# Mutating a minibinder against a Hymenobacter VbhA domain protein

The target is an antitoxin VbhA domain-containing protein from Hymenobacter.

Target sequence: MSYSPQFNEEEQTPEQRWETVRWAICIGASDRAVPSQEMAQLQLRYVAGEIDQVQVHDELMRWYRPDIAPAADVRPLPPEQPGQVYPYAAEMAVLMEDMNNLPPYVPYTVIDETLPLPPL

Starting binder sequence: DKKLITLFGKLLIALAKKNEEKVEELYKQINKYLEKFEKDSPEYKEIQKKVKKLAKILKEVLKEVEENGLPSEVATIFFYRAVLQ

Backbone model:
């Protein structure tokens, strides 16, 4: 194993990483682009600090473009441990439930009112 | 500027979903936000640099998502990775 996750100043803690992920999910939900359960799980691994966003990018490319994606041994994802409890997993489940239960058409302003967006 | 980044993130999703009505609305919101700044001020120059950077990131992410047939929800993940850099 030669790769260690890299985090910049704004993603040093699980709390900071969770806020970024939550914000990204809320933005996607503004036009019904809600992540799958598998994507949400991958993001929880980022929040926990097991992987960085470069590894998330690589893995998503492997899912959709295995013909050109980096090989599995390039910045490899560590194996998931059975029974692992990830920080913010409960909060993610609530967020995903909320985002998947929005009406079929949601005006831009309604999404802003119902989501806990970062302060200005 | 988190508000500007949020607006560009929403614009990216609307473009990826080809939601022309939301694209038009978001362009108007971005332009309205920019009107707060006096032309020729240091603040205006700073915000123009951020707009150029965000627009470049948006174009690059949208191109990657479209060329690789990735779902729209991937776009926000890639966008925030690029913004954090």
């Amino acid at each position: 194993m030669s790769y260690s996750p890299q985090f910049n100043e704004e993603e040093q803690t699980p709390e900071q990483r969770w806020e970024t992920v939550r914000w990204a999910i809320c933005i996607g939900a503004s036009d019904r682009a809600v992540p799958s359960q598998e994507m949400a799980q991958l993001q929880l691994r980022y929040v926990a600090g097991e992987i960085d966003q470069v590894q998330v990018h690589d893995e998503l490319m492997r899912w959709y473009r295995p013909d050109i994606a980096p090989a599995a041994d390039v910045r490899p994802l560590p194996p998931e441990q059975p029974g692992q409890v990830y920080p913010y997993a409960a909060e993610m489940a609530v967020l995903m439930e909320d985002m998947n239960n929005l009406p079929p058409y949601v005006p831009y302003t309604v999404i802003d009112e119902t989501l806990p967006l970062p302060p200005l | 500027d988190k508000k500007l980044i949020t607006l560009f993130g929403k614009l990216l999703i609307a473009l990826a979903k080809k939601n022309e009505e939301k694209v038009e609305e978001l362009y108007k919101q971005i332009n309205k936000y920019l009107e707060k700044f006096e032309k020729d001020s240091p603040e205006y120059k700073e915000i123009q640099k951020k707009v150029k950077k965000l627009a470049k990131i948006l174009k690059e992410v949208l191109k990657e998502v479209e060329e690789n047939g990735l779902p729209s929800e991937v776009a926000t993940i890639f966008f925030y990775r690029a913004v954090l850099q």

All structures and outcomes described here come from computation, and none is an experimental measurement.

## 1. K22R+N68Y

K22R+N68Y gives a poorer predicted binder than the template, the best design to date and here the starting sequence. Binder K22 forms a salt bridge with target D31 and a hydrogen bond to the S30 backbone, whereas R22 only grazes this region. Binder Y68 reaches target I68 but gives up the hydrogen bond from N68 to target R65. Either loss could be responsible, and the template stays.

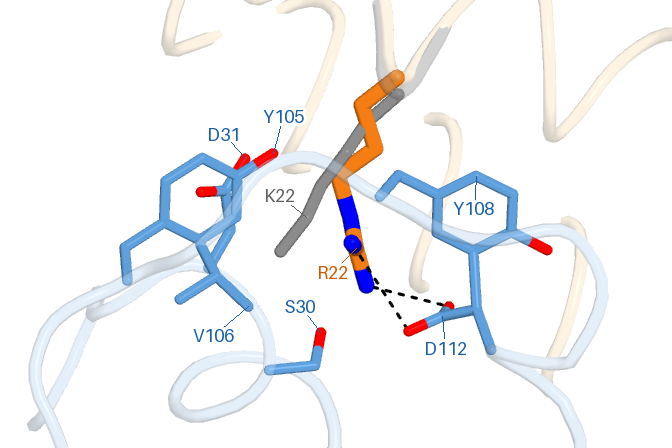
K22R near target S30, D31, Y105 and Y108, with the old side chain in gray, the new one in orange and target residues in blue. Here and below, any dashes link polar atoms that lie close in one sampled model; the description keeps to bonds found in a majority of the models.

## 2. R81N

With R81N, the modelled interface deteriorates. From helix 4, binder R81 lies against target Q53, V54 and H57, while N81 retains only Q53. Asparagine is probably too short to span this patch.

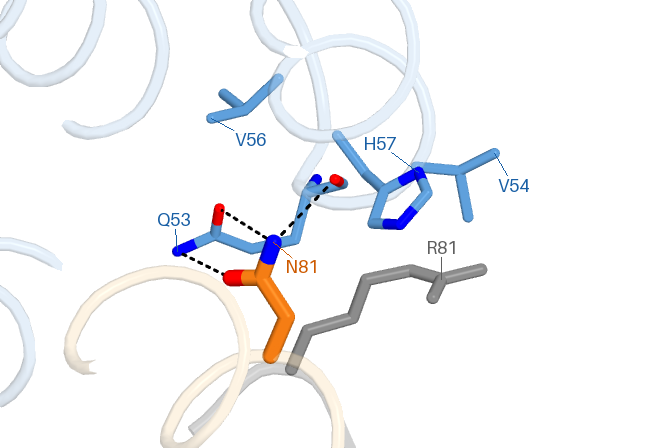
R81N with target Q53, V54, V56 and H57.

## 3. K17D+L84K

K17D+L84K is expected to be a much weaker binder, and it cannot be placed reliably on the target. Binder K17 adjoins target D31, so an aspartate there may be repelled. Binder L84 hydrogen-bonds to target N8 through its backbone, which lysine could also do, so any harm from L84K is less easily explained.

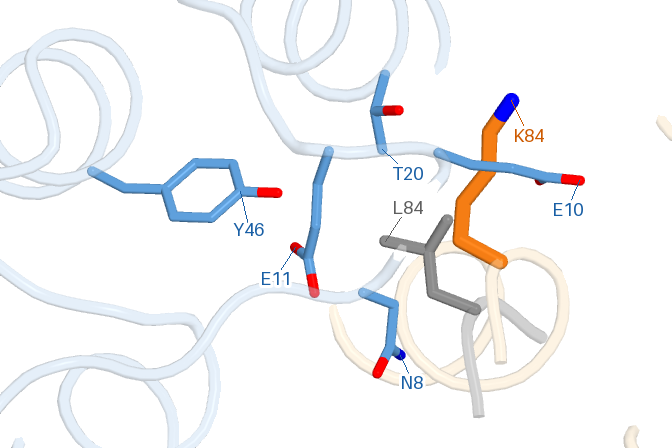
L84K with target N8, E10, E11 and T20.

## 4. T6Y+K10R+R81K

With T6Y+K10R+R81K, the modelled interface improves. In helix 1, binder Y6 loses the threonine's hydrogen bond to target W23, but its larger ring covers W23 and I27 and extends to I111. Binder R10 trades contact with target Y108 and a salt bridge to D112 for contact with I27 and a hydrogen bond to S30. Binder K81 keeps the arginine's partners. Broader coverage around target I27 may explain the gain, though no single mutation can be credited. This design becomes the template.

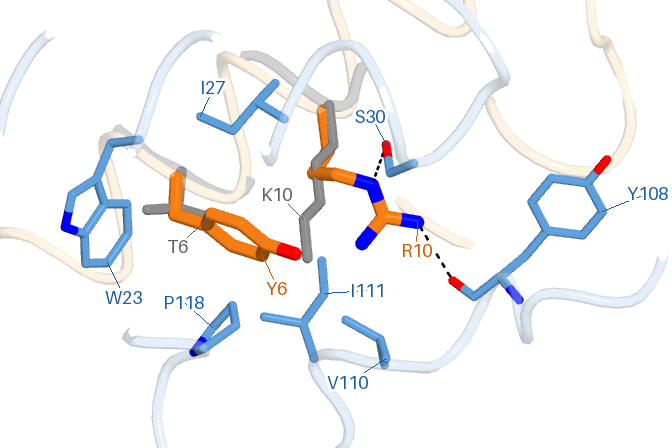
K10R and T6Y with target W23, I27, S30, Y108 and I111.

## 5. N68Y

N68Y alone yields a poorer predicted binder. At the end of helix 3, the tyrosine again touches target M61, R65 and I68 while forfeiting the hydrogen bond to R65. Binder I13 also loses target G28, and the bonding around target D31 rearranges. In this template, the extra nonpolar contact apparently does not cover those costs.

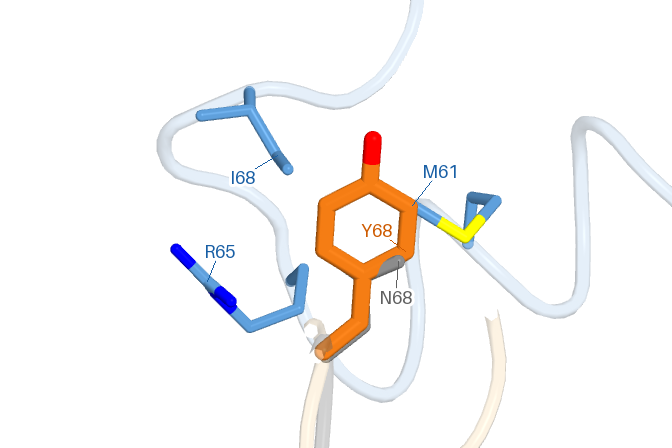
N68Y with target M61, R65 and I68.

## 6. K81L

K81L is expected to be a weaker binder. The leucine keeps target Q53 but turns from V54 and H57 toward Y46 and V56, and helix 1 loses contacts with target I27 and G28. Together with R81N, this suggests that binder position 81 needs a long side chain that reaches target H57.

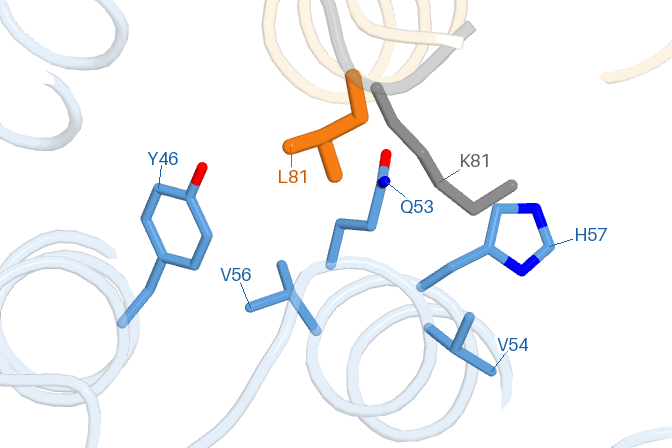
K81L with target Y46, Q53, V54, V56 and H57.

## 7. K17Q+E64I+L70K

Under K17Q+E64I+L70K, the modelled interface deteriorates sharply and the binder shifts on the target. Binder Q17 scarcely reaches target D31. Binder I64 touches target M61 but cannot make the glutamate's hydrogen bond to H57. In the loop before helix 4, binder L70 rests against target M61 and Y64, whereas K70 only brushes Y64. Each mutation removes an interaction, so the cause cannot be narrowed down.

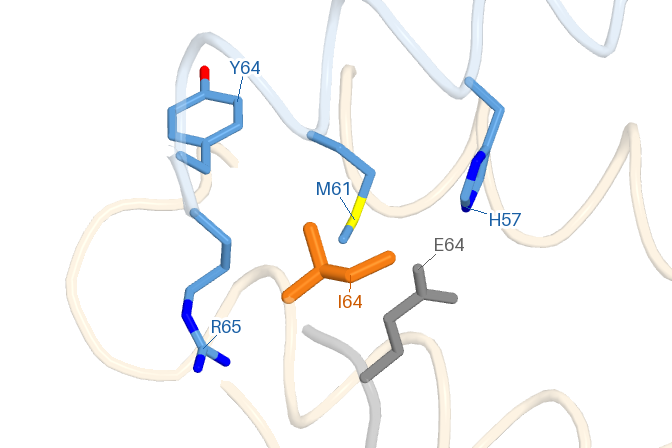
E64I with target H57, M61, Y64 and R65.

## 8. A14E+K32F+Y33P

A14E+K32F+Y33P produces a far poorer predicted binder. Binder A14 only skims target D31, and none of the new side chains holds a lasting target contact. Even so, the binder moves, and its Y6 leaves target W23 and I27. The damage may be indirect: proline lacks the backbone NH needed for helical hydrogen bonding and could distort helix 2.

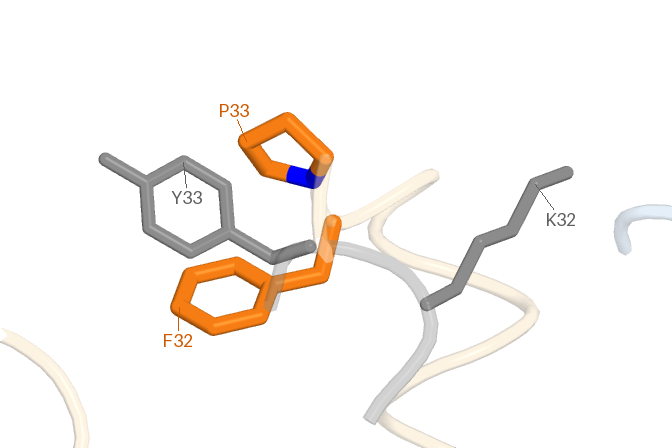
Y33P and K32F, with the old binder superimposed on the new pose and no target residue near enough to draw.

## 9. F78W

F78W is expected to be a much weaker binder, with no dependable binding position. In the template, binder F78 on helix 4 sits against target H57 and L60. Tryptophan is also aromatic, but its larger ring system probably does not fit the same space.

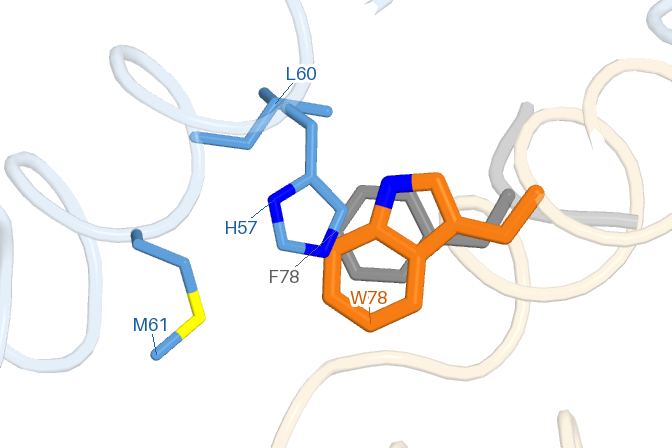
F78W with target H57, L60 and M61.

## 10. Y6L+K32F+E73R

Y6L+K32F+E73R makes the modelled interface deteriorate severely. Binder L6 keeps target W23 and I27 but loses I111, and position 32 remains away from the target. Binder R73 touches the same target residues as E73, namely A33, V34, P35 and M39, despite the reversed charge. Elsewhere, binder R10 loses its hydrogen bond to target S30, and binder V74 parts from target M39. These changes do not single out a cause.

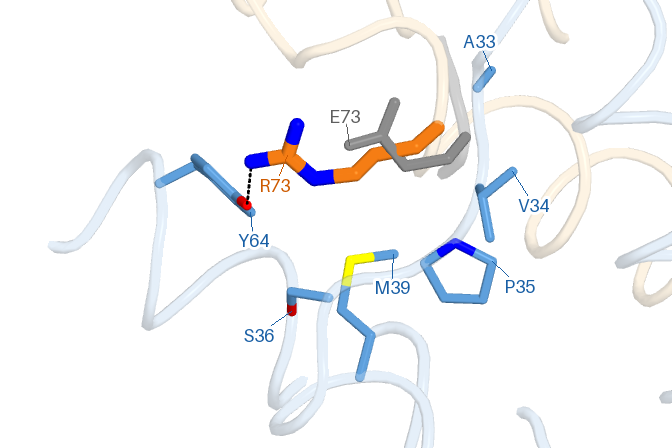
E73R with target A33, V34, P35 and M39.

## 11. I13H+E64H

I13H+E64H is a far poorer predicted binder, and its placement is uncertain. Binder I13 lies against target I27 and G28, a nonpolar surface that may accommodate a polar ring badly. E64H removes the carboxylate that hydrogen-bonds to target H57. Either mutation could account for the result.

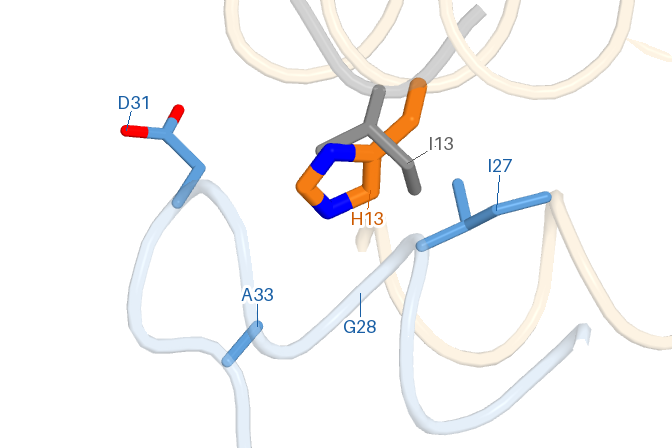
I13H with target I27, G28, D31 and A33.

## 12. E67D+I77K

E67D+I77K is expected to be a much weaker binder, and no reliable complex emerges. Binder E67 has only marginal contact with target R65, and aspartate preserves its charge. I77K is the likelier cause, although it is not isolated, since it puts a charge where helix 4 meets target Q43 and the hydrophobic L60.

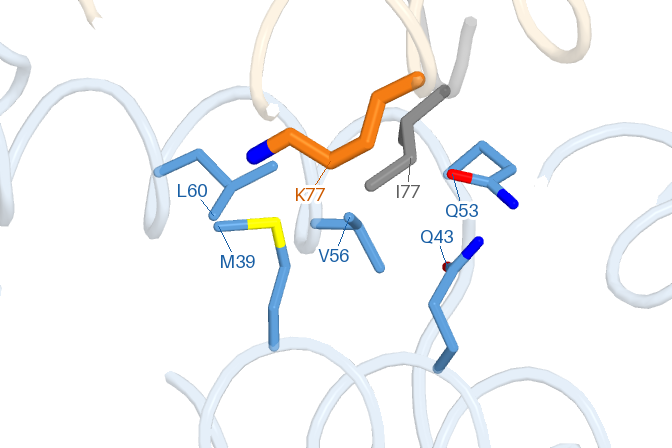
I77K with target M39, Q43 and L60, the variant being superimposed on the template's pose.

## 13. V74T

With V74T, the modelled interface deteriorates greatly. Threonine is close to valine in shape and still touches target M39 and L60, while binder Y80 loses target W23. So small a change in contacts does not explain the size of the effect. A plausible cost is burying a hydroxyl group between nonpolar side chains without a hydrogen-bond partner.

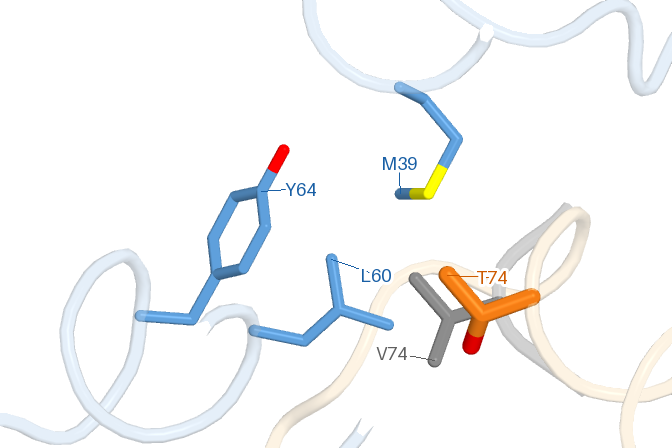
V74T with target M39, L60 and Y64.

## 14. Y6L

Y6L by itself gives a poorer predicted binder. As in design 10, the leucine touches target W23 and I27 but not I111, and binder R10 loses its hydrogen bond to target S30. Tyrosine's greater reach therefore appears useful. The decline is smaller than in design 10, which suggests that K32F, E73R or both add to the damage there.

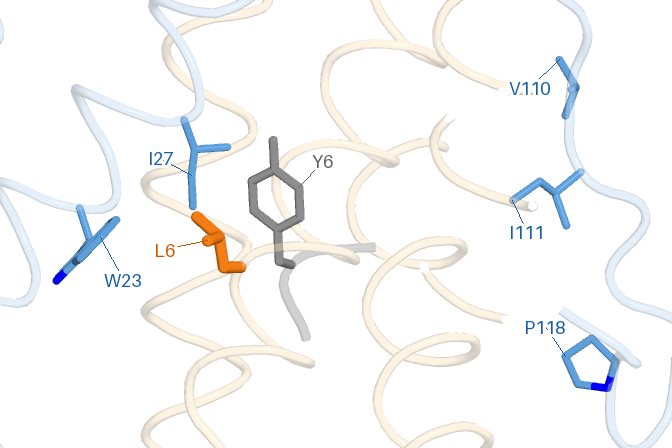
Y6L with target W23, I27 and I111.

## 15. K22R

K22R alone is expected to make a stronger binder. In the current template, binder K22 on helix 2 hydrogen-bonds to the target S30 backbone and touches Y108, with no salt bridge to D31. R22 instead pairs with target D31 and lies against Y105, interactions well suited to a flat, positively charged guanidinium group. The same arginine makes little contact in design 1, so its benefit seems to depend on the surrounding sequence. The template now includes K22R.

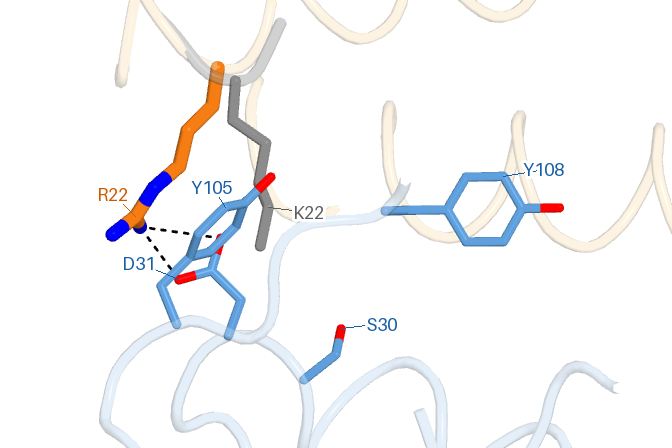
K22R with target S30, D31, Y105 and Y108.

## 16. K36R

K36R leaves the modelled interface about as good as before. Binder K36 has no persistent target partner, while R36 forms a salt bridge with target E113. An ion pair at the edge of an interface may add little because it competes with water. The template keeps K36.

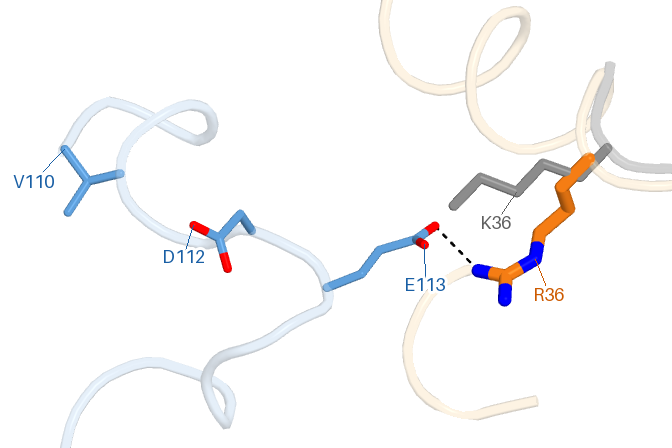
K36R with target V110, D112 and E113.

## 17. I77V+K81R

I77V+K81R is a comparable predicted binder to the template. The smaller binder V77 keeps target L60 but loses Q43, and binder R81 keeps target Q53 and H57 but loses V54. New contacts from binder V74 to target Y64 and from binder F78 to target M61 may compensate. Both mutations preserve the chemistry of their positions, and neither is carried forward.

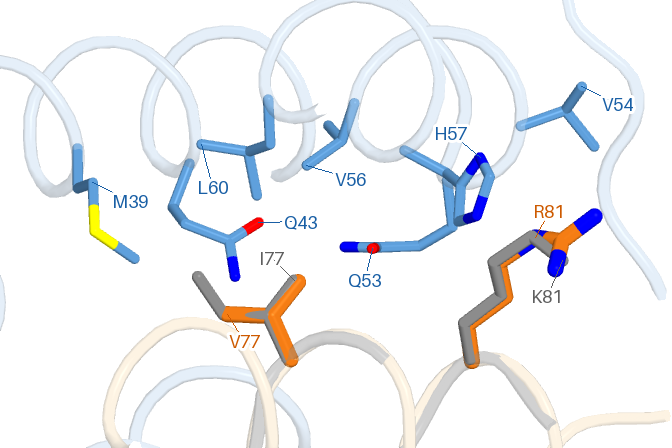
I77V and K81R with target Q43, Q53, V54, H57 and L60.

## 18. N68Y+Y80M

With N68Y+Y80M, the modelled interface improves. Binder Y68 again trades the hydrogen bond to target R65 for contact with target I68. Binder M80 retains target T20, W23 and A24 but no longer touches I27. Helix 4 also gains contacts, as binder V74, I77 and L84 reach target Y64, M39 and E11, respectively, although binder E73 loses target V34.

A slimmer, flexible methionine may let this helix settle more closely. N68Y alone is unfavorable in design 5, which points toward Y80M, but Y80M is not tested alone and the template has since acquired K22R. Both mutations enter the template.

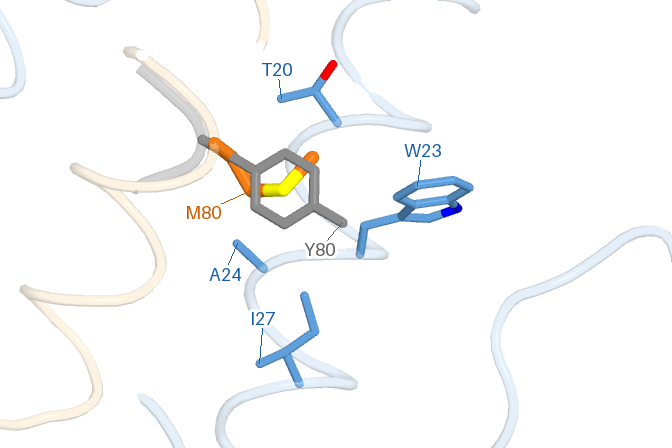
Y80M with target T20, W23, A24 and I27.

## 19. L70E

L70E is expected to be a far weaker binder, and its position on the target is unresolved. Binder L70 covers target M61 and Y64, a largely hydrophobic patch where a carboxylate would probably be costly to bury. The lysine in design 7 also withdraws from this patch, consistent with charge of either sign being unwelcome. The template retains L70.

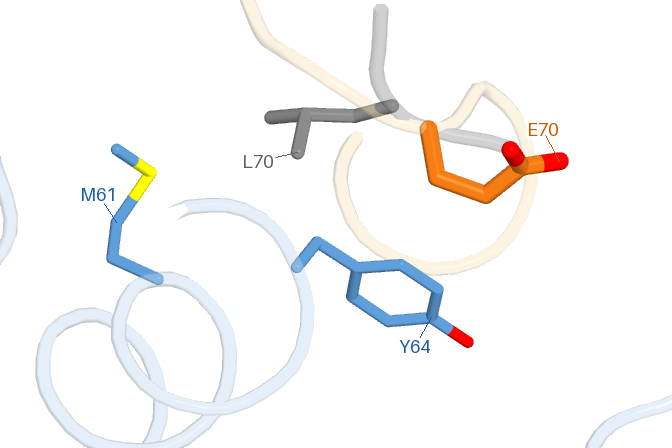
L70E with target M61 and Y64, the variant being superimposed on the template's pose.

## Final design and target preferences

The best is design 18, which carries T6Y+K10R+K22R+N68Y+Y80M+R81K. It is a far better predicted binder than the starting sequence, and its interface is modelled with confidence.

Final binder sequence: DKKLIYLFGRLLIALAKKNEERVEELYKQINKYLEKFEKDSPEYKEIQKKVKKLAKILKEVLKEVEEYGLPSEVATIFFMKAVLQ

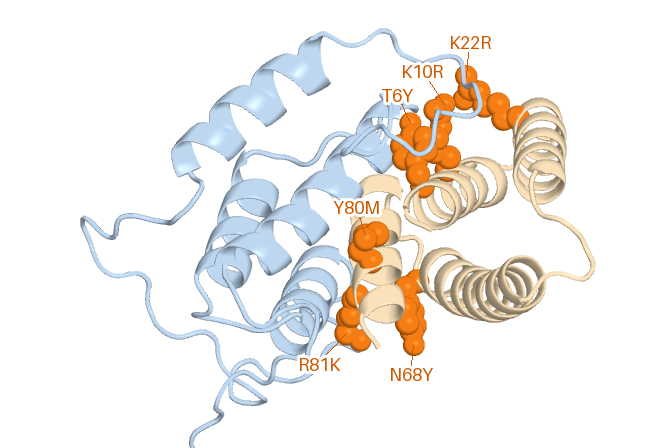
The final complex, with the target in pale blue, the binder in pale orange and side chains that differ from the start as orange spheres.

The predictions favor a closely fitted nonpolar surface on binder helix 4 and the preceding loop. Binder L70, V74, I77 and F78 cover target M39, H57, L60, M61 and Y64. Valine appears tolerable at binder position 77, and methionine at 80 suits target T20, W23 and A24, at least alongside binder Y68. Binder position 81 favors a long basic side chain reaching target Q53 and H57.

On helices 1 and 2, the predictions favor tyrosine over leucine at binder position 6, beside target I27, and the best design keeps binder I13 against target I27 and G28. Basic residues at binder positions 10, 17 and 22 engage target S30 and D31, with arginine preferred at 22 in this background.

The clearest changes to avoid are a negative charge at binder position 70, a hydroxyl at 74, a larger ring at 78 and shorter neutral side chains at 81. Combined mutations also caution, less conclusively, against an acid at 17, a charge at 77, replacing binder E64 and placing proline within helix 2.